# Designing a minibinder against an enterobacterial DUF2511 protein

This site on a DUF2511 domain-containing protein from Enterobacterales poses a mixed chemical problem. Its loops and helical segments place leucine, isoleucine and tryptophan side chains among charged groups and backbone amides. A binder has to cover the nonpolar surface while compensating the polar groups it removes from water.

Target sequence: MKVKKVQLLVTFLSMFSFSAVAMPFKTIERESFNGVWPFNTDEVQLQCLDGNPYVMNFDDNKLYALTGLARIKGKTFGALPLDNNNPFWLDNDAAPGLKKTLGDVTKAAFDLCDK

Starting minibinder, 88 residues: GVSIEDLEFFEEEKEKLIAEAKEKGVEIEAELYYHYSPDDPNEVEFYIWIMVRAPNGEEYELVLYAKEKDLRPKVKEAVERVLKVVNQ

Computed backbone of the complex, before any changes:
């Protein structure tokens, strides 16, 4: 038997690489979030479900879709549209009638997907 | 369902909005998405998305949902809301 300890170490390192699976849920907080925070709460849960981004509002216990496709796909599990009349999605004071961009939180939710 | 005339209407409104916003240094991205209901192939939902980028780099967003019968009024509403910001 001529198996060296170096060969065993390489095999062990290879096994670790396949266990890096991103969790599909992540709680984020206003105080520590890097980017535009578009919600009227200090804390939300981001989710990636079937490759689509969602956000849970802890105050009403409802799941909201962050994109149009997410809304369509999410109808089967009760995800709601995040529309301009919902106070959960903050107005942008500099642009009356428009909302703070969802871009940064949507990207963060997409980072949870196994794509 | 989804009519070609309705899609062309959206593109015409989008083109006018982009041109007017550009005169003010405002950048617009706009898309119309739609999906047929899995349970009823004659039912469609529309999702109007508009992103507005001001000259100072600030970004604003608008999302309106519509059924087929409401699509054109909703597109007009979206354009009107964005133009109020562009012209402020």
């Amino acid at each position: 038997m001529k198996v060296k300890k170096v060969q065993l170490l390489v095999t062990f390192l290879s096994m670790f690489s396949f266990s890096a699976v991103a969790m599909p849920f992540k709680t984020i907080e206003r105080e520590s979030f890097n980017g535009v925070w578009p919600f009227n709460t200090d804390e939300v849960q981001l989710q990636c479900l079937d490759g689509n981004p969602y956000v849970m509002n802890f105050d009403d216990n409802k799941l909201y879709a962050l994109t149009g496709l997410a809304r369509i796909k999410g109808k089967t599990f009760g995800a709601l549209p995040l529309d301009n009349n919902n106070p959960f999605w903050l107005d942008n004071d500099a642009a009356p009638g428009l909302k703070k961009t969802l871009g940064d939180v949507t990207k963060a939710a997409f980072d949870l997907c196994d794509k | 369902g989804v009519s070609i005339e309705d899609l062309e209407f959206f593109e015409e409104e989008k083109e006018k909005l982009i041109a007017e916003a550009k005169e003010k240094g405002v950048e617009i991205e706009a898309e119309l998405y739609y999906h047929y209901s899995p349970d009823d192939p004659n039912e469609v939902e529309f999702y109007i998305w508009i992103m507005v980028r001001a000259p100072n780099g600030e970004e604003y967003e608008l999302v309106l949902y519509a059924k087929e019968k409401d699509l054109r009024p909703k597109v007009k509403e979206a354009v009107e809301r964005v133009l109020k910001v562009v012209n402020q």

All structures and binding effects here come from computational prediction, and none is measured. Each candidate is built on and compared with the best design so far, called the parent.

## Candidate 1: E61D

On this prediction, E61D would make binding far weaker. In the parent, Glu61 on strand 3 lies against target Trp89 and Leu102, hydrogen-bonds to Thr101 and the Leu102 backbone, and pairs its own backbone with that of Lys99. Aspartate keeps the charge but is a methylene shorter, so it may fall short of these partners. The candidate cannot be placed reliably on the target and is dropped.

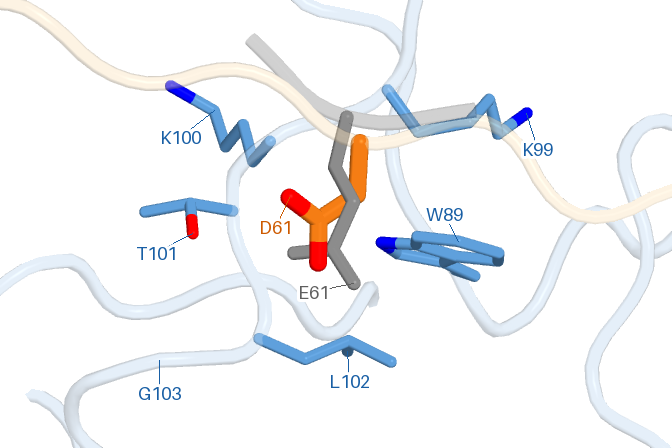
E61D near target Trp89, Lys99, Thr101 and Leu102, with the old side chain gray, the new one orange and target residues blue. The close-ups each come from a single predicted structure, whose polar contacts are dashed; the text goes by what most predictions agree on, which may be fewer bonds.

## Candidate 2: P38D

With P38D, the modelled complex stays about as stable as before. Neither proline nor aspartate at this binder loop position keeps a consistent target contact, so the added charge apparently finds no partner. The parent stays.

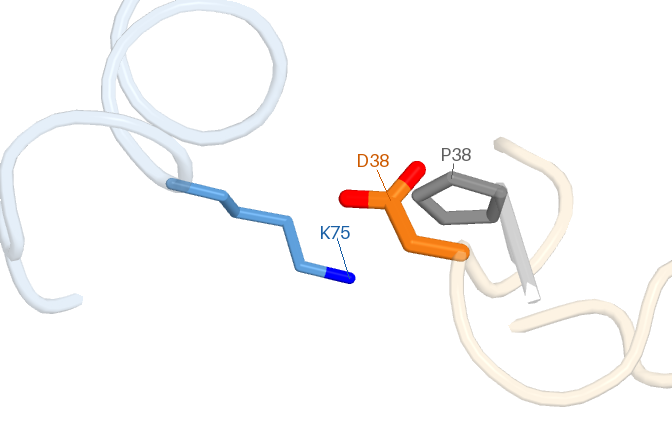
P38D near target Lys75, with the old binder laid onto the new pose.

## Candidate 3: L62N and V82I

The substitution set L62N and V82I is predicted to underperform the parent by a wide margin. Binder Leu62 on strand 3 rests against target Asn84 and Leu98, while binder Val82 on helix 2 grazes that same leucine. Polar asparagine may spoil this hydrophobic contact, but the new geometry is uncertain and the substitutions are not separated. Neither is kept.

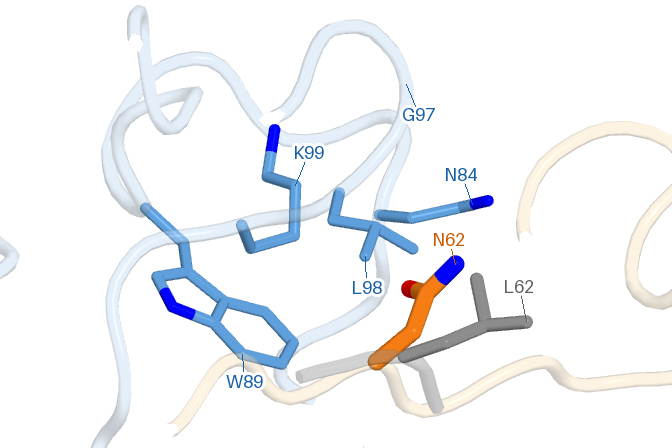
L62N beside target Asn84, Trp89 and Leu98.

## Candidate 4: H35L and Y47W

With H35L and Y47W, predicted binding holds steady versus the parent. On binder strand 1, Leu35 meets target Ile72 as histidine did. On strand 2, the larger Trp47 keeps target Gly68 and reaches Arg71 and Ile72, but gives up tyrosine's Thr67 contact and hydrogen bond to the Gly68 backbone. Gains and losses may cancel, and the parent stays.

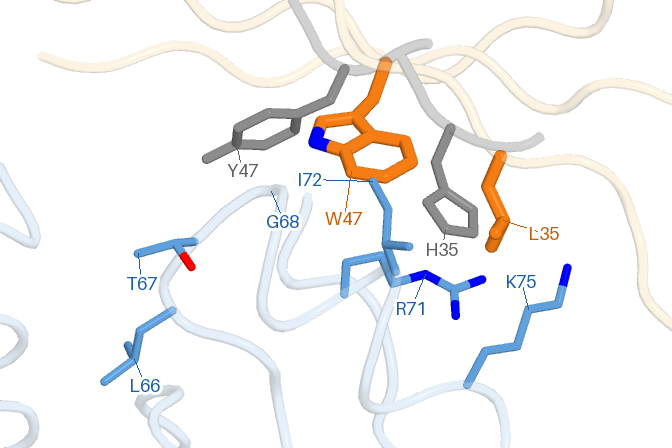
Y47W and H35L beside target Thr67, Gly68, Arg71 and Ile72.

## Candidate 5: M51H

Compared with the parent, the binder carrying M51H shows essentially no change in predicted affinity. Met51 on strand 2 touches target Thr101, whereas histidine has no lasting contact. Binder Val52 also loses target Leu98, while binder Tyr33, His35 and Tyr47 gain target Gly68, Lys75 and Arg71, respectively. The methionine contact appears dispensable, but the substitution is not kept.

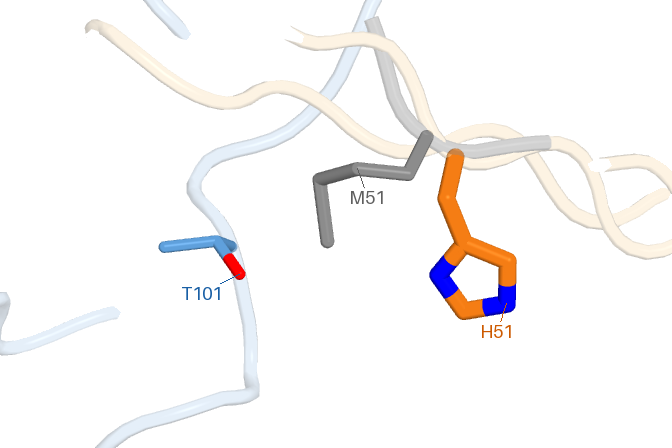
M51H beside target Thr101.

## Candidate 6: K22Y and Y65K

On this prediction, K22Y and Y65K would make binding stronger. Binder position 22, on helix 1, has no persistent target contact in either form. On strand 3, Tyr65 lies against target Arg71, Pro81 and Asp83, whereas lysine only brushes Asp83.

Elsewhere, binder Tyr33 gains target Gly68 and binder His35 gains target Lys75. Binder Tyr47 trades its contact and hydrogen bond with target Gly68 for contact with Pro81, and binder Val52 loses target Leu98. Lysine may suit the acidic Asp83 or let the sheet settle differently, though neither substitution can be credited alone. Both enter the new parent.

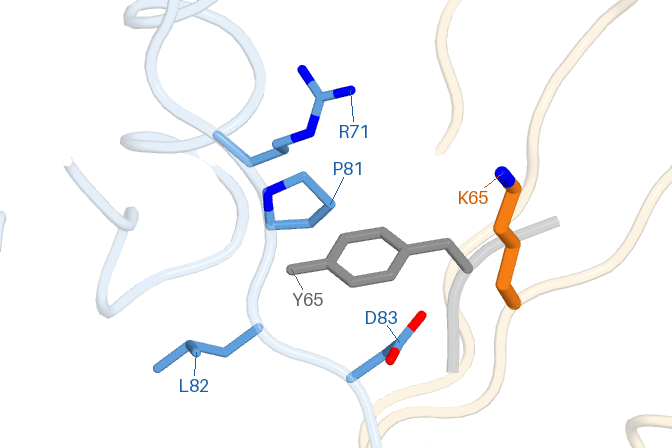
Y65K near target Arg71, Pro81 and Asp83.

## Candidate 7: P38D

Owing to P38D, the modelled complex strengthens. In this parent, loop residue Pro38 just reaches target Lys75, and aspartate turns that approach into a salt bridge. The same substitution was neutral in candidate 2, which suggests that the intervening changes bring the loop within range. Asp38 is carried forward.

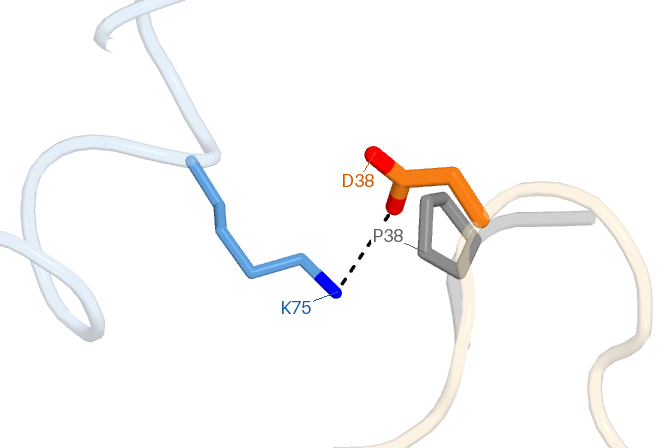
P38D beside target Lys75.

## Candidate 8: Y60S

The Y60S candidate is predicted to outperform the parent. Tyr60 on strand 3 leans on target Asn92, Ala95 and Leu98, while serine keeps Leu98 and hydrogen-bonds to Asn92. Binder Val52 regains target Leu98 and binder Gln88 bonds to the target Ala94 backbone, although binder Arg81 loses its bond to the target Gly97 backbone. A small polar side chain may let this target loop fit more comfortably. Ser60 joins the parent.

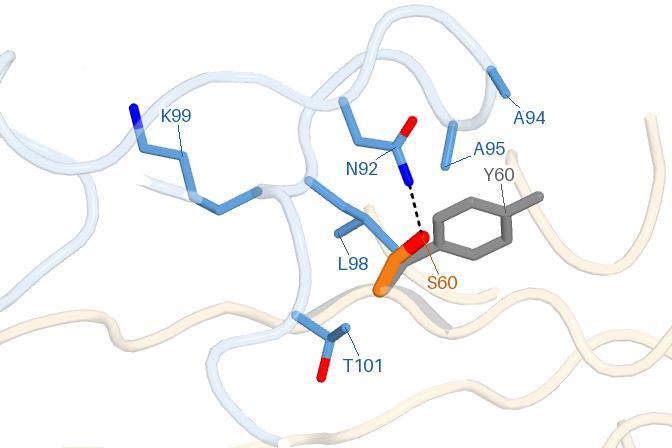
Y60S beside target Asn92, Ala95 and Leu98.

## Candidate 9: E61V and V63R

With E61V and V63R, both on strand 3, predicted binding deteriorates sharply. Val61 keeps target Trp89 and the backbone pairing with Lys99, but loses the contacts and hydrogen bonds with Thr101 and Leu102. Binder Arg63 retains target Asn84 and Trp89, exchanges Asp83 for Pro81 and bonds to the Leu82 backbone. Removing the carboxylate is a plausible cost, but this pair alone cannot apportion the loss. Both are dropped.

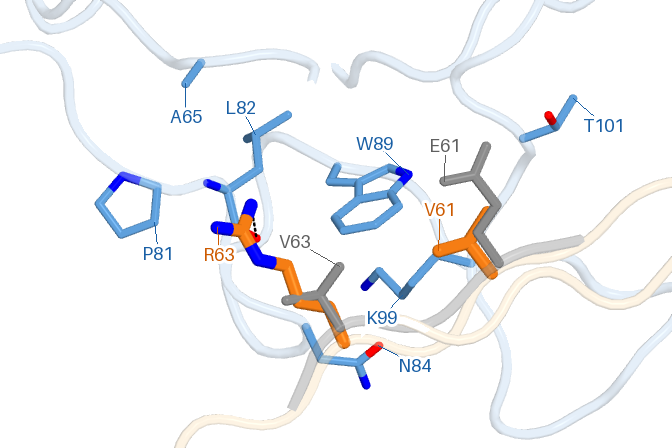
E61V and V63R among target Pro81, Leu82, Asn84, Trp89, Lys99 and Thr101.

## Candidate 10: L64F and Q88M

Relative to the parent, the binder carrying L64F and Q88M shows about the same computed affinity. Phe64 on strand 3 meets target Asn84 as leucine did. At the binder's C-terminus, Met88 replaces a hydrogen bond to the target Ala94 backbone with nonpolar contact to Pro96. Binder Arg81 gains target Gly97 and Leu98, including a bond to the Gly97 backbone, without evident net benefit. The parent stays.

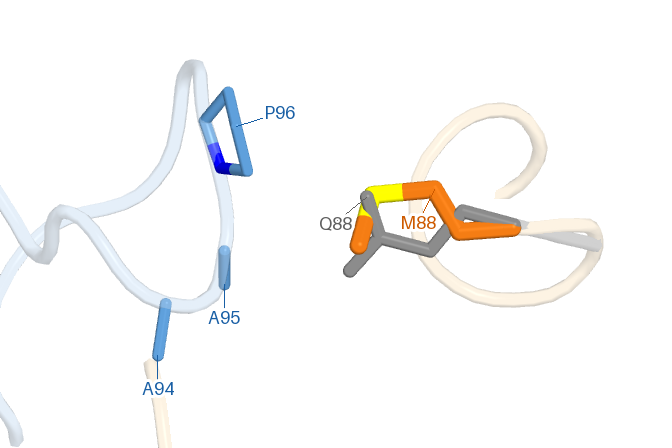
Q88M beside target Ala94, Ala95 and Pro96.

## Candidate 11: K65H

On this prediction, K65H would make binding weaker. Histidine loses this strand 3 position's glancing contact with target Asp83, although binder Glu58 gains a hydrogen bond to target Asn92 and binder Leu62 meets target Asn84. The contacts explain little here. Longer-range attraction to Asp83 would fit lysine faring better than both tyrosine and the mostly neutral histidine. Lys65 stays.

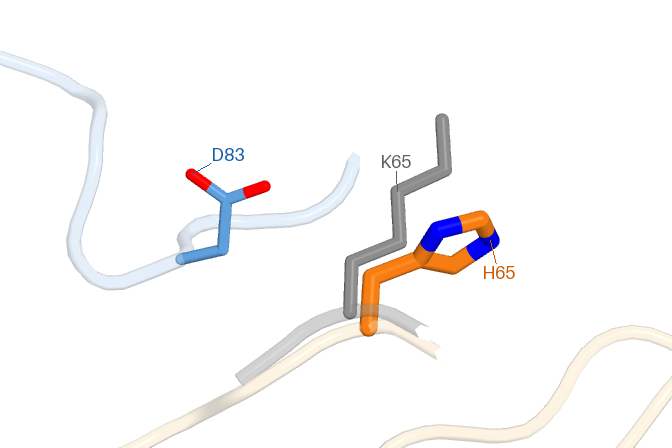
K65H near target Asp83.

## Candidate 12: E61N

Owing to E61N, the modelled complex weakens greatly. Asn61 keeps target Trp89 and bonds to the Lys99 and Leu102 backbones, but loses Thr101 entirely and no longer nestles against Leu102. Binder Leu64 also loses target Asn84, while binder Tyr33 gains target Ile72. Like aspartate, asparagine is probably too short, and it also lacks the charge. Glu61 stays.

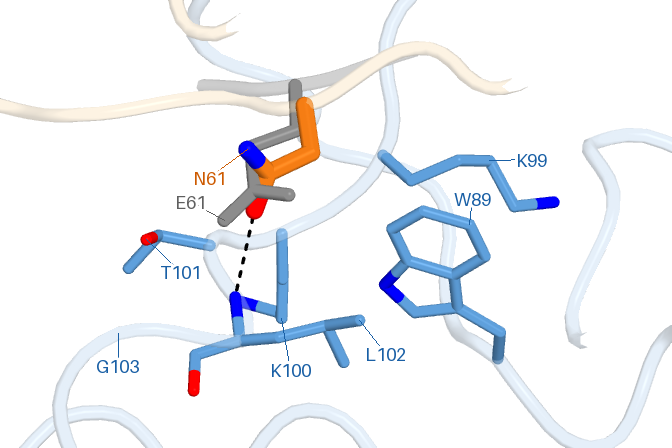
E61N beside target Trp89, Lys99, Thr101 and Leu102.

## Candidate 13: V63W

The V63W candidate is expected to underperform the parent. Val63 touches target Asp83 and Trp89 and pairs backbone to backbone with Asn84. Tryptophan reaches target Thr67, Gly68 and Arg71 but loses Asp83 and that pairing, though its backbone still bonds to Asn84.

Binder Tyr33 and His35 gain target Ile72, and binder Glu58 bonds to target Asn92. However, binder Tyr36 and Leu64 lose target Lys75 and Asn84, respectively. The bulky ring may displace the strand, costing more than the extra contact returns. Val63 stays.

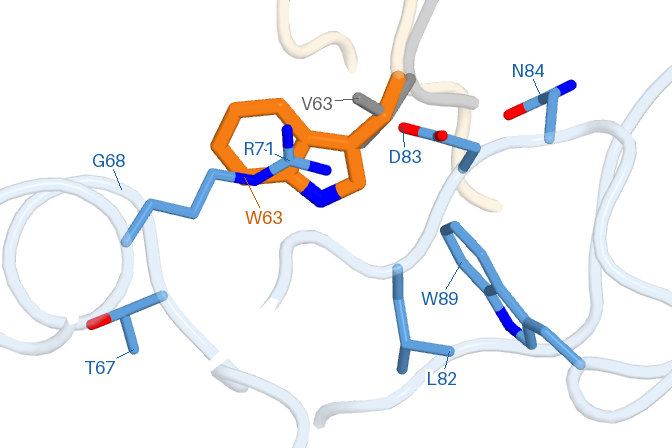
V63W among target Thr67, Gly68, Arg71, Asn84 and Trp89.

## Candidate 14: Y33L and V52E

With Y33L and V52E, predicted binding falls far below the parent's. Binder Tyr33 on strand 1 covers target Gly68, and binder Val52 on strand 2 meets target Leu98. No dependable arrangement emerges for the candidate. Losing the ring, putting a charge in a hydrophobic spot, or both could be responsible. Neither substitution is kept.

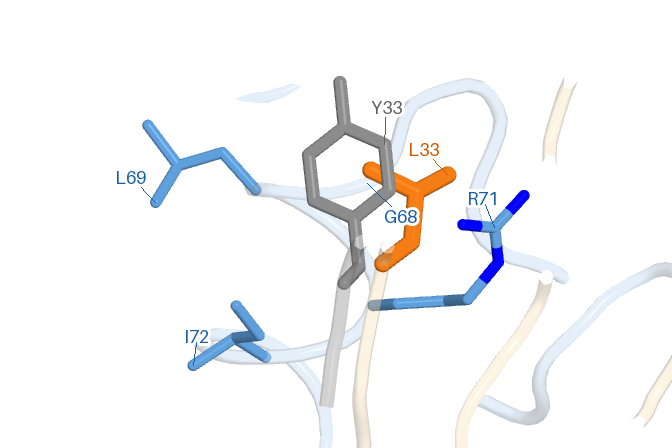
Y33L near target Gly68, Leu69, Arg71 and Ile72, with the candidate laid onto the parent's pose.

## Candidate 15: V63R

In comparison to the parent, the binder carrying V63R shows a loss of predicted affinity. Arginine preserves the hydrogen bonds with target Asn84 and the Trp89 contact, loses Asp83 and bonds to the Leu66 backbone. That bond may not repay the cost of confining a long, charged side chain. The loss is smaller than in candidate 9, implying that E61V adds harm there. The parent stays.

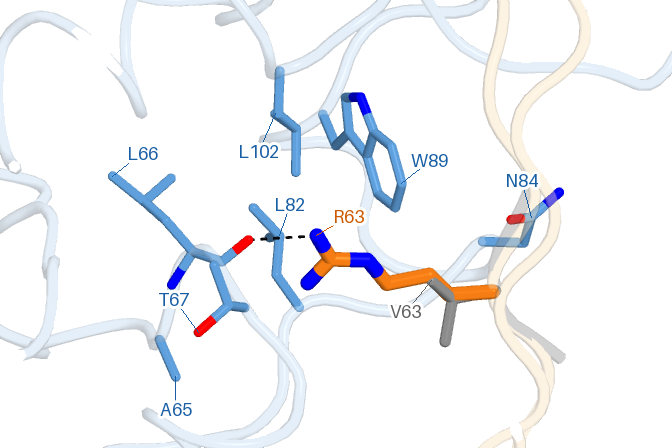
V63R beside target Leu66, Asn84 and Trp89.

## Candidate 16: E61Q

On this prediction, E61Q would weaken binding. Glutamine reproduces glutamate's contacts with target Trp89, Lys99, Thr101 and Leu102. Binder His35 and Asp38 even gain a hydrogen bond and a salt bridge, respectively, with target Arg71, and binder Leu62 meets target Asn84. Contacts therefore do not explain the loss, though a carboxylate may accept stronger hydrogen bonds than an amide. The penalty is milder than with the shorter side chains, suggesting that both reach and charge matter. Glu61 stays.

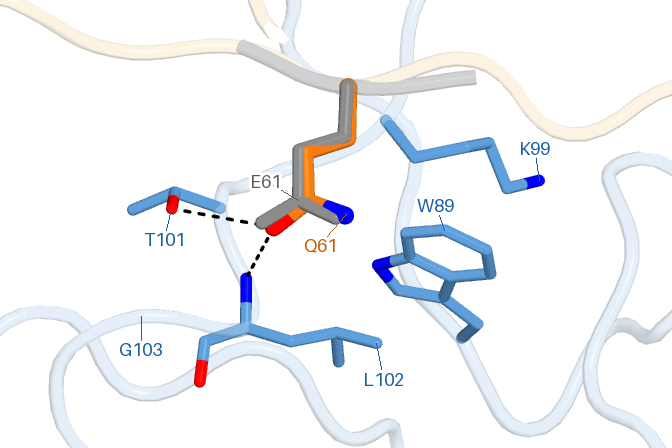
E61Q beside target Trp89, Lys99, Thr101 and Leu102.

## The resulting design

The best design is candidate 8, carrying K22Y, P38D, Y60S and Y65K. It is predicted to bind far better than the starting binder, with a confidently modelled interface.

Final sequence: GVSIEDLEFFEEEKEKLIAEAYEKGVEIEAELYYHYSDDDPNEVEFYIWIMVRAPNGEESELVLKAKEKDLRPKVKEAVERVLKVVNQ

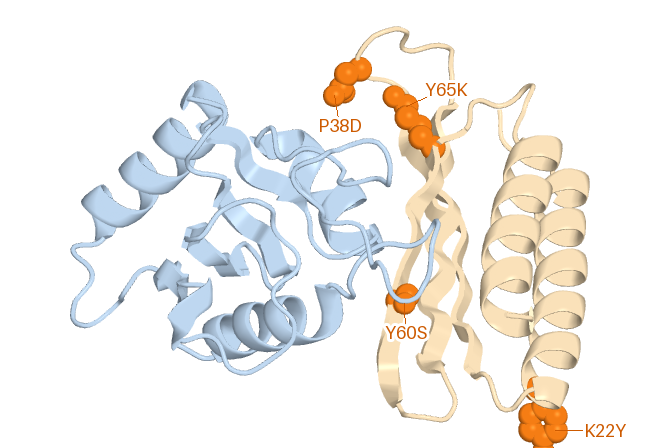
The final complex, with the target pale blue, the binder pale orange and the K22Y, P38D, Y60S and Y65K side chains as orange spheres.

## What this target wants

The predictions favor an interface built on binder strand 3, whose backbone pairs with target Lys99 and Asn84. Binder position 61 does best with glutamate, which combines negative charge with the length to reach target Thr101 and Leu102. Position 63 favors compact valine beside target Trp89, position 60 a small hydrogen-bonding serine toward target Asn92, and position 65 lysine near target Asp83.

Around this strand, binder Asp38 helps when it can reach target Lys75. Nonpolar binder Val52, Leu62 and Val85 surround target Leu98, and binder Tyr33 covers target Gly68. The substitutions tried at binder positions 35, 47, 51, 64 and 88 make little predicted difference.

The predictions disfavor shortening or neutralizing binder Glu61, putting tryptophan or arginine at 63, and putting histidine at 65. They also argue against polar replacements at 52 and 62, though that evidence comes only from paired substitutions. On this site, added contacts alone do not reliably improve predicted binding.